The target is the POTRA domain of the cell division protein FtsQ from Alcanivorax borkumensis: YPIRKVGVDGVTDVRRQQQIETALAALVREENYFSVPLEEIYQQSQGLSWVEEVSVRRQWPDTVVLTVEER

The starting antibody Fv, numbered sequentially along each chain, is: VH: EVQLQQSGGELAKPGASVKMSCKSSGYSLAFDFMHWAKQAAGAGLEWIGYILPSFGKTAYNAAFKGKATLAADKSSSTAYMAAAALTSEDSAVYYCARDDPEDSAYWGQGTTLTVSS VL: DVLMTQAPLTLPVSLGDQASISCRSSQALTSGFGTDALEWYLQKPGQSPALLIYKASNRFSGVPDRFSGSGSGTDFTLKISRVEAEDLGVYYCFQLRYEPYTFGGGTKLEIK

Predicted starting complex, target first:
Amino acid sequence: YPIRKVGVDGVTDVRRQQQIETALAALVREENYFSVPLEEIYQQSQGLSWVEEVSVRRQWPDTVVLTVEER
Amino acid sequence: EVQLQQSGGELAKPGASVKMSCKSSGYSLAFDFMHWAKQAAGAGLEWIGYILPSFGKTAYNAAFKGKATLAADKSSSTAYMAAAALTSEDSAVYYCARDDPEDSAYWGQGTTLTVSS
Amino acid sequence: DVLMTQAPLTLPVSLGDQASISCRSSQALTSGFGTDALEWYLQKPGQSPALLIYKASNRFSGVPDRFSGSGSGTDFTLKISRVEAEDLGVYYCFQLRYEPYTFGGGTKLEIK
């Protein structure tokens, strides 16, 4: 069950969204639904100065979604 | 202002190894890549690979697997590319490129590698 | 690997002309969220490449509005509405949808 899709919601700046999408795709490459490093993704996202809150979730069978609340 | 400063040009003999550096003026950037690209004289750009320093993730173009090794020292904001078993086909300008969260992608000035024949 | 094909390889123009550069990918670059992972770079003589366009159509900060990107999927176009001397150099398209990331072969914009 390889990850085939990544999603980024709640990011209004197109450049920031591109950066995060590209990084998530890289991080999930060679990962499957069960091996995705969700906690590390959460921690690094939460550390961004422009982020108020974040959630990271898997969507069966092949998707990871990062949802951001901007400051 | 983010700037990338690459190490100076290198002269090498066939069979040798080199290690070049790319220093960023900024600290840890959670989702920033450091990309590396090669441009031989009179040729186009070829993507070598990336490192994602915050996660320790690397990826390589298959053409450079075993040739290039990417590393980063997050505490000094410096990325490295090593190249082994050099031949004249490795002679090129090597660029690093990185995004800044406040600004755009930045490319270093390039490091010229010349491998004697 | 995704093959990126640019046309033309050399584009001679007069200053003030419109220029159009084509980039075609061997695979669709559209993500599941409808964005295309296609960038355009200009490498001026003796300089490092500089980003012009990201996500196929978004001008990078500080890039003049005479540059525009369009297209989706496998077919992309960079247009320059009025070529200036500072626009001369080699243009590359670059895809970052699929590893290994790949550049087009380049298009040299030069004076007739």
């Amino acid at each position: 069950y390889p990850i085939r899709k990544v999603g980024v919601d709640g990011v209004t700046d197109v450049r920031r969204q591109q950066q995060i999408e590209t990084a998530l795709a890289a991080l999930v490459r060679e990962e499957n639904y069960f091996s995705v490093p969700l906690e590390e993704i959460y921690q690094q996202s939460q550390g961004l100065s422009w982020v108020e809150e974040v959630s990271v979730r898997r969507q069966w069978p092949d998707t990871v979604v990062l949802t951001v609340e901007e400051r | 202002e983010v700037q990338l400063q690459q190490s100076g040009g290198e002269l090498a003999k066939p069979g040798a190894s080199v290690k070049m550096s790319c220093k960023s003026s900024g600290y840890s950037l959670a989702f920033d890549f450091m990309h590396w690209a090669k441009q031989a004289a009179g040729a186009g750009l070829e993507w070598i690979g990336y490192i994602l320093p915050s996660f320790g993730k690397t990826a390589y173009n298959a053409a450079f697997k075993g040739k290039a090794t990417l590393a980063a020292d997050k505490s000094s904001s410096t990325a490295y590319m090593a190249a082994a078993a050099l031949t004249s086909e490795d002679s090129a300008v090597y660029y690093c490129a990185r995004d800044d969260p406040e600004d755009s992608a930045y490319w270093g000035q390039g490091t010229t590698l010349t491998v004697s024949s | 690997d995704v093959l990126m094909t640019q046309a033309p390889l050399t584009l001679p123009v007069s200053l003030g002309d419109q220029a159009s550069i084509s980039c075609r990918s061997s695979q669709a670059l559209t993500s599941g969220f409808g964005t295309d992972a296609l960038e355009w770079y200009l490498q001026k003589p003796g300089q490092s490449p500089a980003l012009l366009i990201y996500k196929a159509s978004n001008r990078f900060s500080g890039v003049p509005d005479r540059f525009s990107g369009s297209g989706s999927g496998t077919d992309f176009t960079l247009k320059i509405s009025r070529v200036e001397a500072e626009d001369l150099g080699v243009y590359y398209c670059f895809q970052l949808r699929y590893e290994p990331y790949t550049f087009g072969g380049g298009t040299k914009l030069e004076i007739k």

All structures and effects described here come from computer predictions, and none has been confirmed by experiment.

Light Thr35, in CDR-L1, has no lasting contact with the target, so what follows from Thr35Val? Predicted binding is far weaker, and the mutation is dropped. The variant cannot be placed reliably on the target. Valine resembles threonine in shape but lacks its hydroxyl, which may help organize the loop, though the contacts offer no explanation.

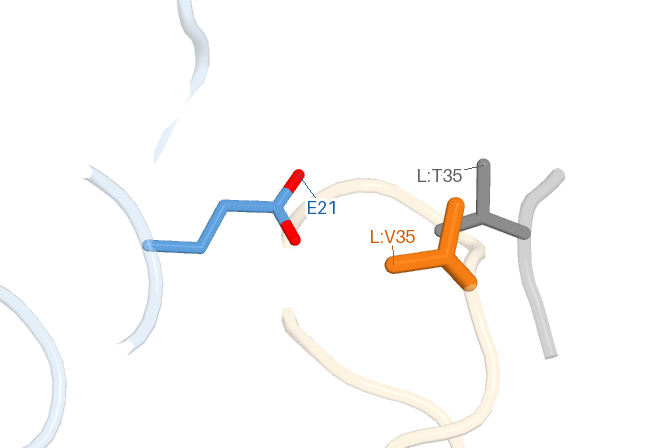
Light Thr35Val near target Glu21, with the old side chain in gray, the new one in orange and the target in blue. Throughout, dashed lines are the polar contacts of just the one model drawn; only those that persist from model to model count as bonds in the text.

Heavy Phe31, in CDR-H1, nestles among target Ile20, Ala23, Gln44, Ser45 and Leu48, spanning two helices and a loop. How does Phe31Leu fare? It is predicted to be severely damaging. No dependable binding arrangement emerges, suggesting that leucine, although hydrophobic, cannot fill this site as the broad aromatic ring does.

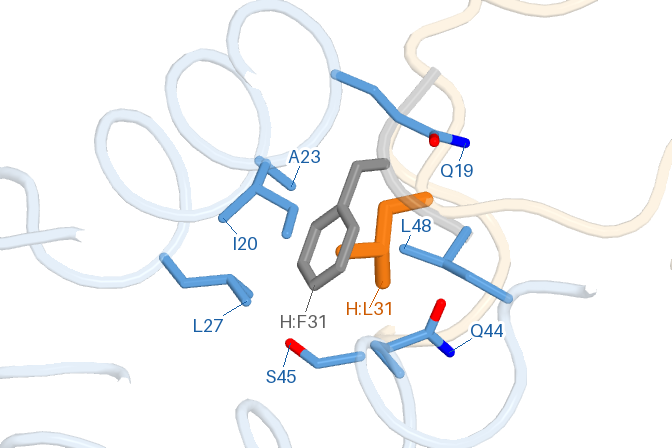
Heavy Phe31Leu with target residues including Ile20, Ala23, Gln44 and Leu48.

What happens when the same ring between the target helices is replaced through heavy Phe31Gly? Predicted binding is again much weaker, so phenylalanine stays. The position of the antibody becomes uncertain, probably because glycine leaves the site empty and loosens the loop.

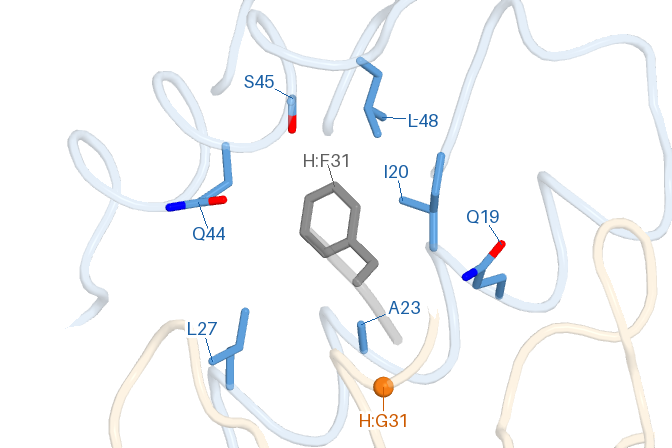
Heavy Phe31Gly laid onto the parent's pose, with target residues including Ile20, Ala23, Gln44 and Leu48.

Light Arg97, in CDR-L3, does not consistently reach the target. What does Arg97Ser do? It is predicted to be advantageous, and the variant becomes the parent, the design on which later rounds build. Serine grazes target Arg29. In CDR-L1, light Gly32 gains a backbone-to-backbone hydrogen bond with target strand residue Val6, while light Phe33 reaches target Ile3 and Arg4. Removing a bulky positive side chain may let these loops settle against an arginine-bearing surface.

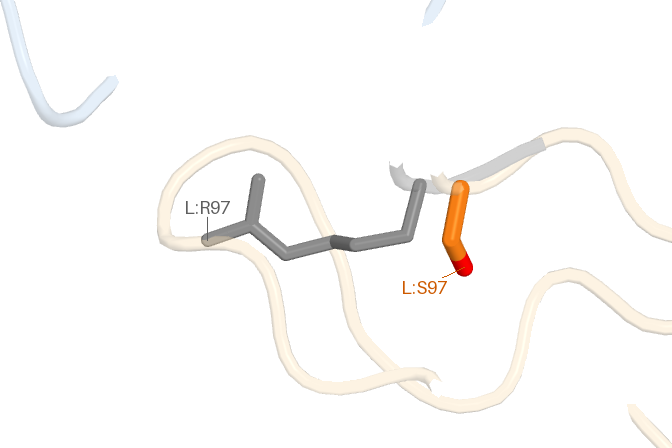
Light Arg97Ser, with no target residue close enough to be drawn.

What comes of combining heavy Ala30Pro, Phe33Tyr and Asp103Asn? In the parent, Ala30 rests against target Gln44, Phe33 covers target Thr22, Ala23 and Ala26, and Asp103 brushes target Arg15. Predicted binding is weaker, and the set is discarded. Pro30 extends to target Gly47 and Leu48, and Asn103 forms a backbone hydrogen bond with target Gln19. However, Tyr33 loses target Ala26, and heavy Pro101 slips off target Gln19. A hydroxyl may sit poorly on the alanine-rich helix face, but no single mutation can be blamed.

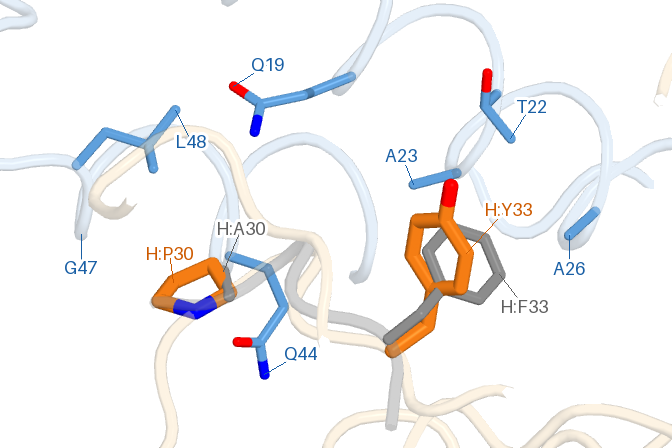
Heavy Phe33Tyr and Ala30Pro with target residues including Thr22, Ala23, Ala26, Gln44 and Leu48.

Heavy Leu52, in CDR-H2, leans against target Leu27. How does Leu52Met compare? Predicted binding is stronger, and methionine is carried forward. It touches target Ala23 as well as Leu27, and heavy Lys57 gains a hydrogen bond to the backbone of target Ala26. The longer, unbranched side chain probably follows this nonpolar helix surface more closely.

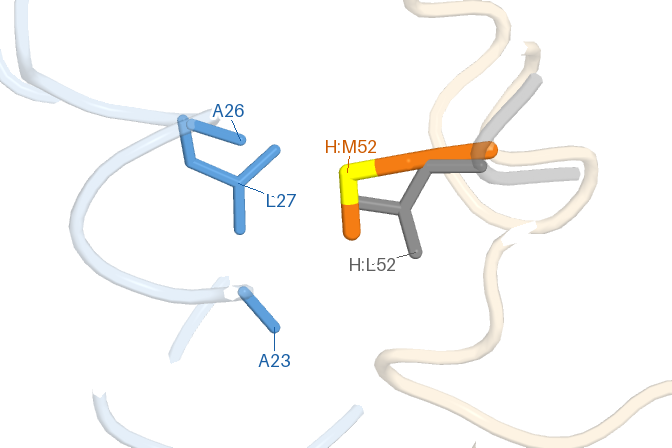
Heavy Leu52Met with target Ala23, Ala26 and Leu27.

What is the effect of light Leu96Ile, at a CDR-L3 position lying against target Thr22? The swap is predicted to be tolerated without benefit, so the parent stands. Isoleucine only skims target Gln18 and Thr22, suggesting that a close fit here contributes little.

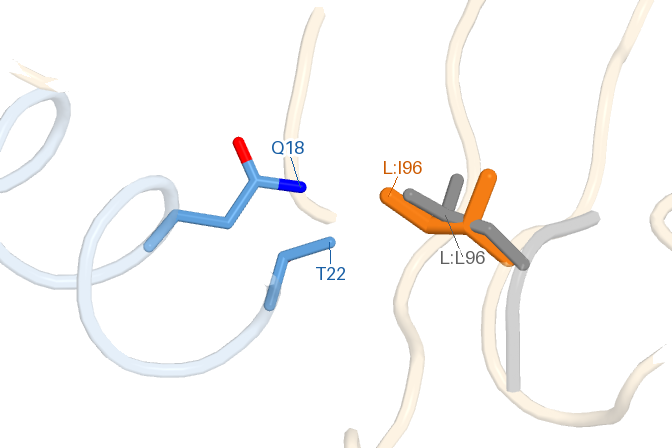
Light Leu96Ile with target Gln18 and Thr22.

Light Glu99, also in CDR-L3, forms a salt bridge with target Arg29 while lying near the like charge of target Glu30. What does Glu99Asp bring? It is predicted to be damaging and is left behind. Aspartate still touches Arg29, but the salt bridge disappears, as does a backbone hydrogen bond between light Ser97 and that arginine. The charge is unchanged, so the likely problem is reach: aspartate is one methylene shorter.

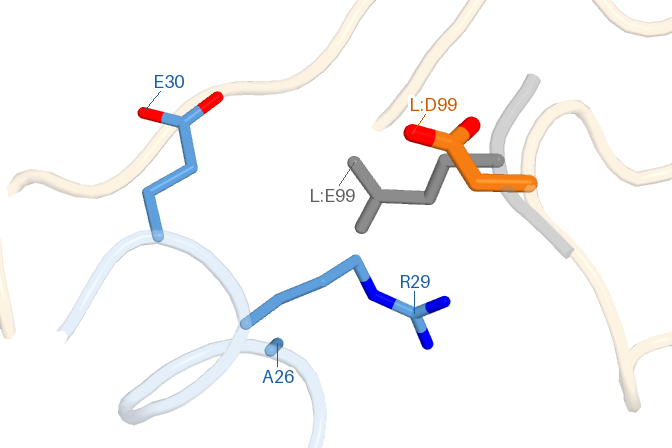
Light Glu99Asp with target Ala26, Arg29 and Glu30.

Heavy Phe31 now contacts target Ile20, Ala23, Leu27, Ser45 and Leu48. What is the result of Phe31Asn? Predicted binding is far weaker, and the parent is retained. The variant finds no convincing placement, plausibly because a small polar amide neither fills nor suits these largely hydrophobic surroundings.

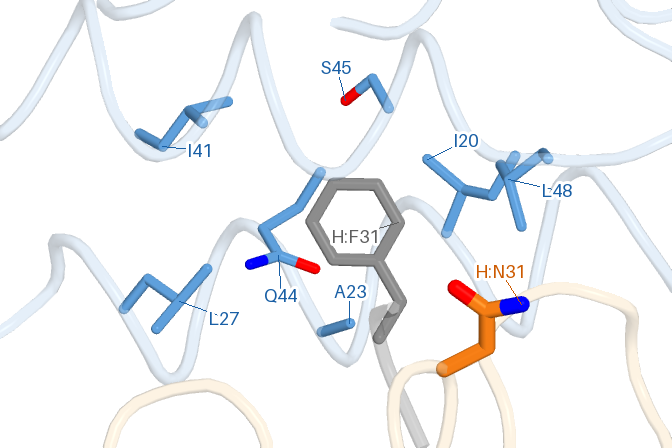
Heavy Phe31Asn laid onto the parent's pose, with target residues including Ile20, Ala23, Leu27 and Leu48.

How do heavy Ser104Gly, heavy Ala105Ile and light Leu96Thr act together? In CDR-H3, Ser104 has no regular target partner and Ala105 just reaches target Arg15, while light Leu96 rests on target Thr22. The combination is predicted to be advantageous, and all of it enters the parent. The new residues make only glancing contacts: Gly104 with target Gln19, Ile105 with Arg15 and Thr96 with Thr22. Elsewhere, backbone hydrogen bonds appear from heavy Phe31 to target Gln44 and from heavy Pro101 to target Arg16. The benefit may come from reseating the loops, and cannot be assigned to one mutation.

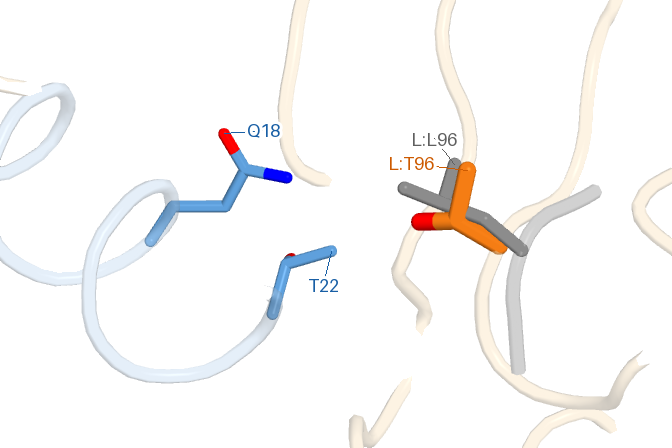
Light Leu96Thr with target Gln18 and Thr22.

What about heavy Asp100Asn and Ile105Gly with light Tyr54Phe? Asp100 has a backbone hydrogen bond with target Gln19, and Ile105 grazes target Arg15. Tyr54, a framework residue, lies against target Val14 and Arg15 and hydrogen bonds to the latter's backbone. Predicted binding is about the same, and the set is not adopted. Asn100 keeps the backbone bond, and Gly105 brushes target Gln19. Phe54 gives up its hydrogen bond but covers target Gln18 too, while heavy Pro101 loses its bond to target Arg16. Either these side-chain details matter little or their effects cancel.

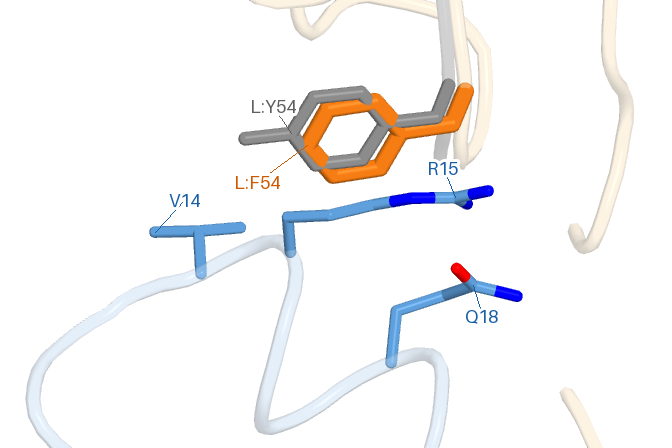
Light Tyr54Phe with target Val14, Arg15 and Gln18.

Heavy Leu29 lightly touches target Gln44, heavy Met52 covers target Ala23 and Leu27, and light Ser97 has a backbone hydrogen bond with target Arg29. What follows from heavy Leu29Ser and Met52Leu plus light Ser97Leu? Predicted binding is much weaker, and none is kept. Ser29 skims target Leu48, Leu52 loses Ala23, and Leu97 only grazes Arg29, without the bond. Undoing the favorable methionine and returning bulk to light position 97 are both plausible causes.

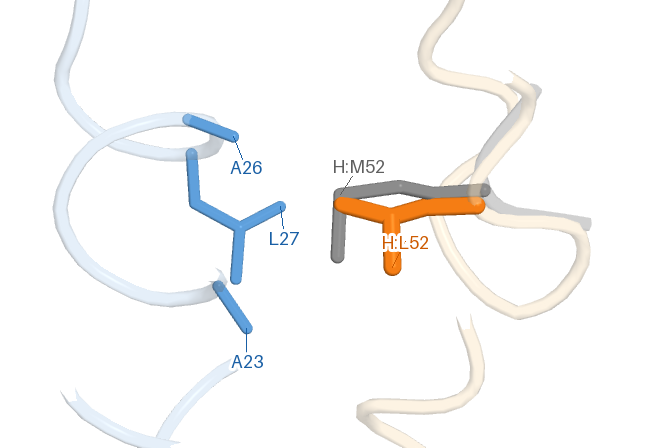
Heavy Met52Leu with target Ala23, Ala26 and Leu27.

How does the parent respond to heavy Phe31Gly and Ile105Leu with light Ser97Lys? Phe31 sits between the target helices and bonds through its backbone to Gln44, Ile105 brushes target Arg15, and Ser97 bonds to target Arg29. The combination is predicted to be highly damaging and is set aside. No trustworthy complex is obtained. Phe31Gly had this effect alone, so little can be learned about the other two mutations.

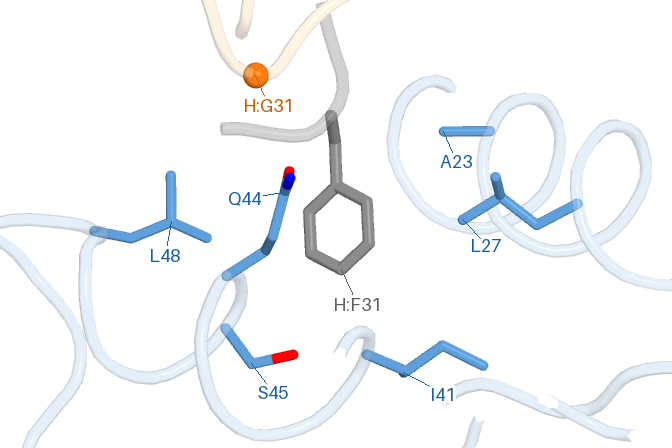
Heavy Phe31Gly laid onto the parent's pose, with target residues including Ala23, Leu27, Gln44 and Leu48.

Light Asp36, in CDR-L1, makes no persistent contact with the target. What does Asp36Asn change? It is predicted to be neutral, and aspartate remains. Asparagine also stays clear of the target, so this charge appears dispensable.

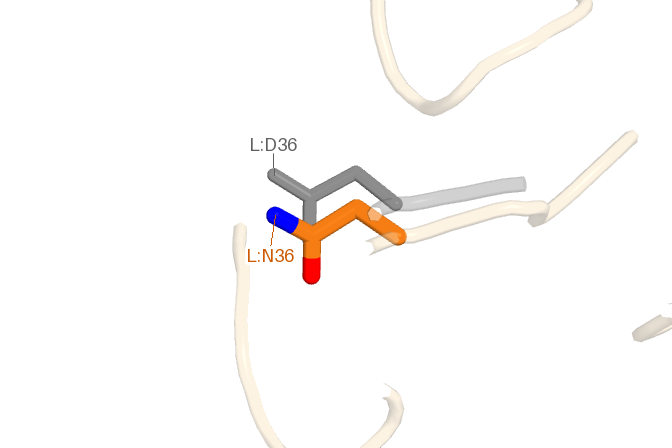
Light Asp36Asn, with no target residue near enough to be drawn.

What do heavy Leu29His and Tyr50Ala do alongside light Tyr101Trp? Leu29 grazes target Gln44, Tyr50 in CDR-H2 lies against target Ala26, and Tyr101 in CDR-L3 just meets target Thr22. Predicted binding is weaker, so the parent continues unchanged. His29 brushes target Leu48 and Trp101 presses more fully against Thr22, but Ala50 no longer reaches the target. Uncovering Ala26 may cost more than the tryptophan adds, although the effects are not separated.

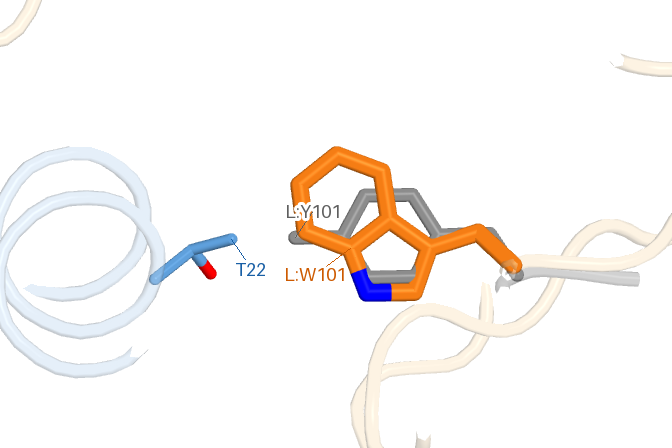
Light Tyr101Trp with target Thr22.

What does heavy Leu29Ser do by itself, at this CDR-H1 position on the fringe of target Gln44? It is predicted to be tolerated, with no gain, and is not taken up. Serine skims target Leu48, and the backbone hydrogen bond of heavy Phe31 moves from target Gln44 to Gln19. That shift also occurred in both earlier combinations that changed Leu29, so their losses more likely arise from the accompanying mutations.

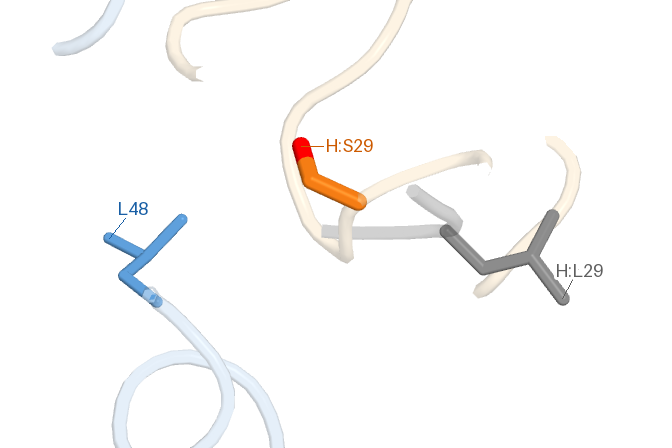
Heavy Leu29Ser with target Leu48.

Heavy Asp99, in CDR-H3, forms a salt bridge with target Arg15 and both touches and hydrogen bonds to target Gln19. How does Asp99Tyr turn out? The mutation is predicted to be damaging, and aspartate is kept. Tyrosine makes only faint contact with Gln19, and heavy Pro101 loses its contacts with target Leu48 and Trp50. New backbone bonds from heavy Asp100 and Pro101 to Arg15 apparently cannot replace a compact acid suited to this polar patch.

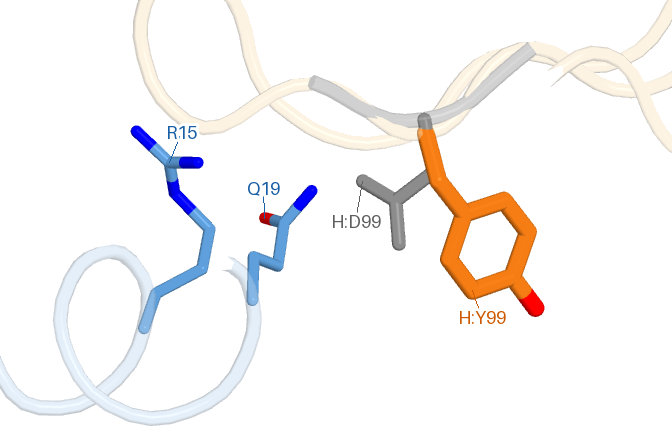
Heavy Asp99Tyr with target Arg15 and Gln19.

The best design carries heavy Leu52Met, Ser104Gly and Ala105Ile with light Leu96Thr and Arg97Ser. It has a confidently modelled interface, and its predicted binding is far stronger than that of the starting antibody: VH: EVQLQQSGGELAKPGASVKMSCKSSGYSLAFDFMHWAKQAAGAGLEWIGYIMPSFGKTAYNAAFKGKATLAADKSSSTAYMAAAALTSEDSAVYYCARDDPEDGIYWGQGTTLTVSS VL: DVLMTQAPLTLPVSLGDQASISCRSSQALTSGFGTDALEWYLQKPGQSPALLIYKASNRFSGVPDRFSGSGSGTDFTLKISRVEAEDLGVYYCFQTSYEPYTFGGGTKLEIK

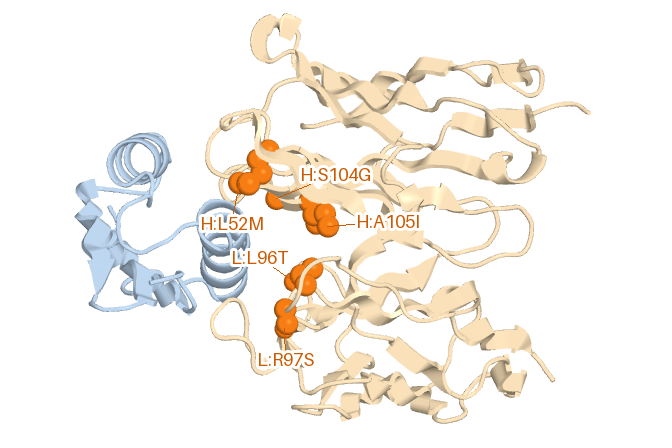
The whole final complex, with the target in pale blue, the binder in pale orange and side chains that differ from the start as orange spheres.

Against this target, the predictions favor a hydrophobic center flanked by well-placed charges. Heavy position 31 calls for a large aromatic ring, with phenylalanine lodged among target Ala23, Leu27, Gln44, Ser45 and Leu48. Methionine is preferred to leucine at heavy 52, where it spans target Ala23 and Leu27. Heavy Phe33, Tyr50 and Phe55 extend this cover over the helices, though none was varied alone.

Around that center, the predictions favor aspartate at heavy 99 for target Arg15 and Gln19, and glutamate at light 99 to reach target Arg29. A small serine suits light 97, apparently helping light Gly32 and Phe33 meet the target strand around Val6. Light Lys55 pairs with target Glu21, and heavy Pro101 and Glu102 engage the target loop from Leu48 to Trp50, but these positions remain untested.

Heavy 29 and light 36 and 96 accept some variation. The changes the predictions disfavor are shrinking heavy Phe31 or making it polar, replacing heavy Asp99 with a bulky neutral residue, shortening light Glu99, putting a large side chain at light 97, and exchanging light Thr35 for valine, even though that threonine makes no lasting contact with the target.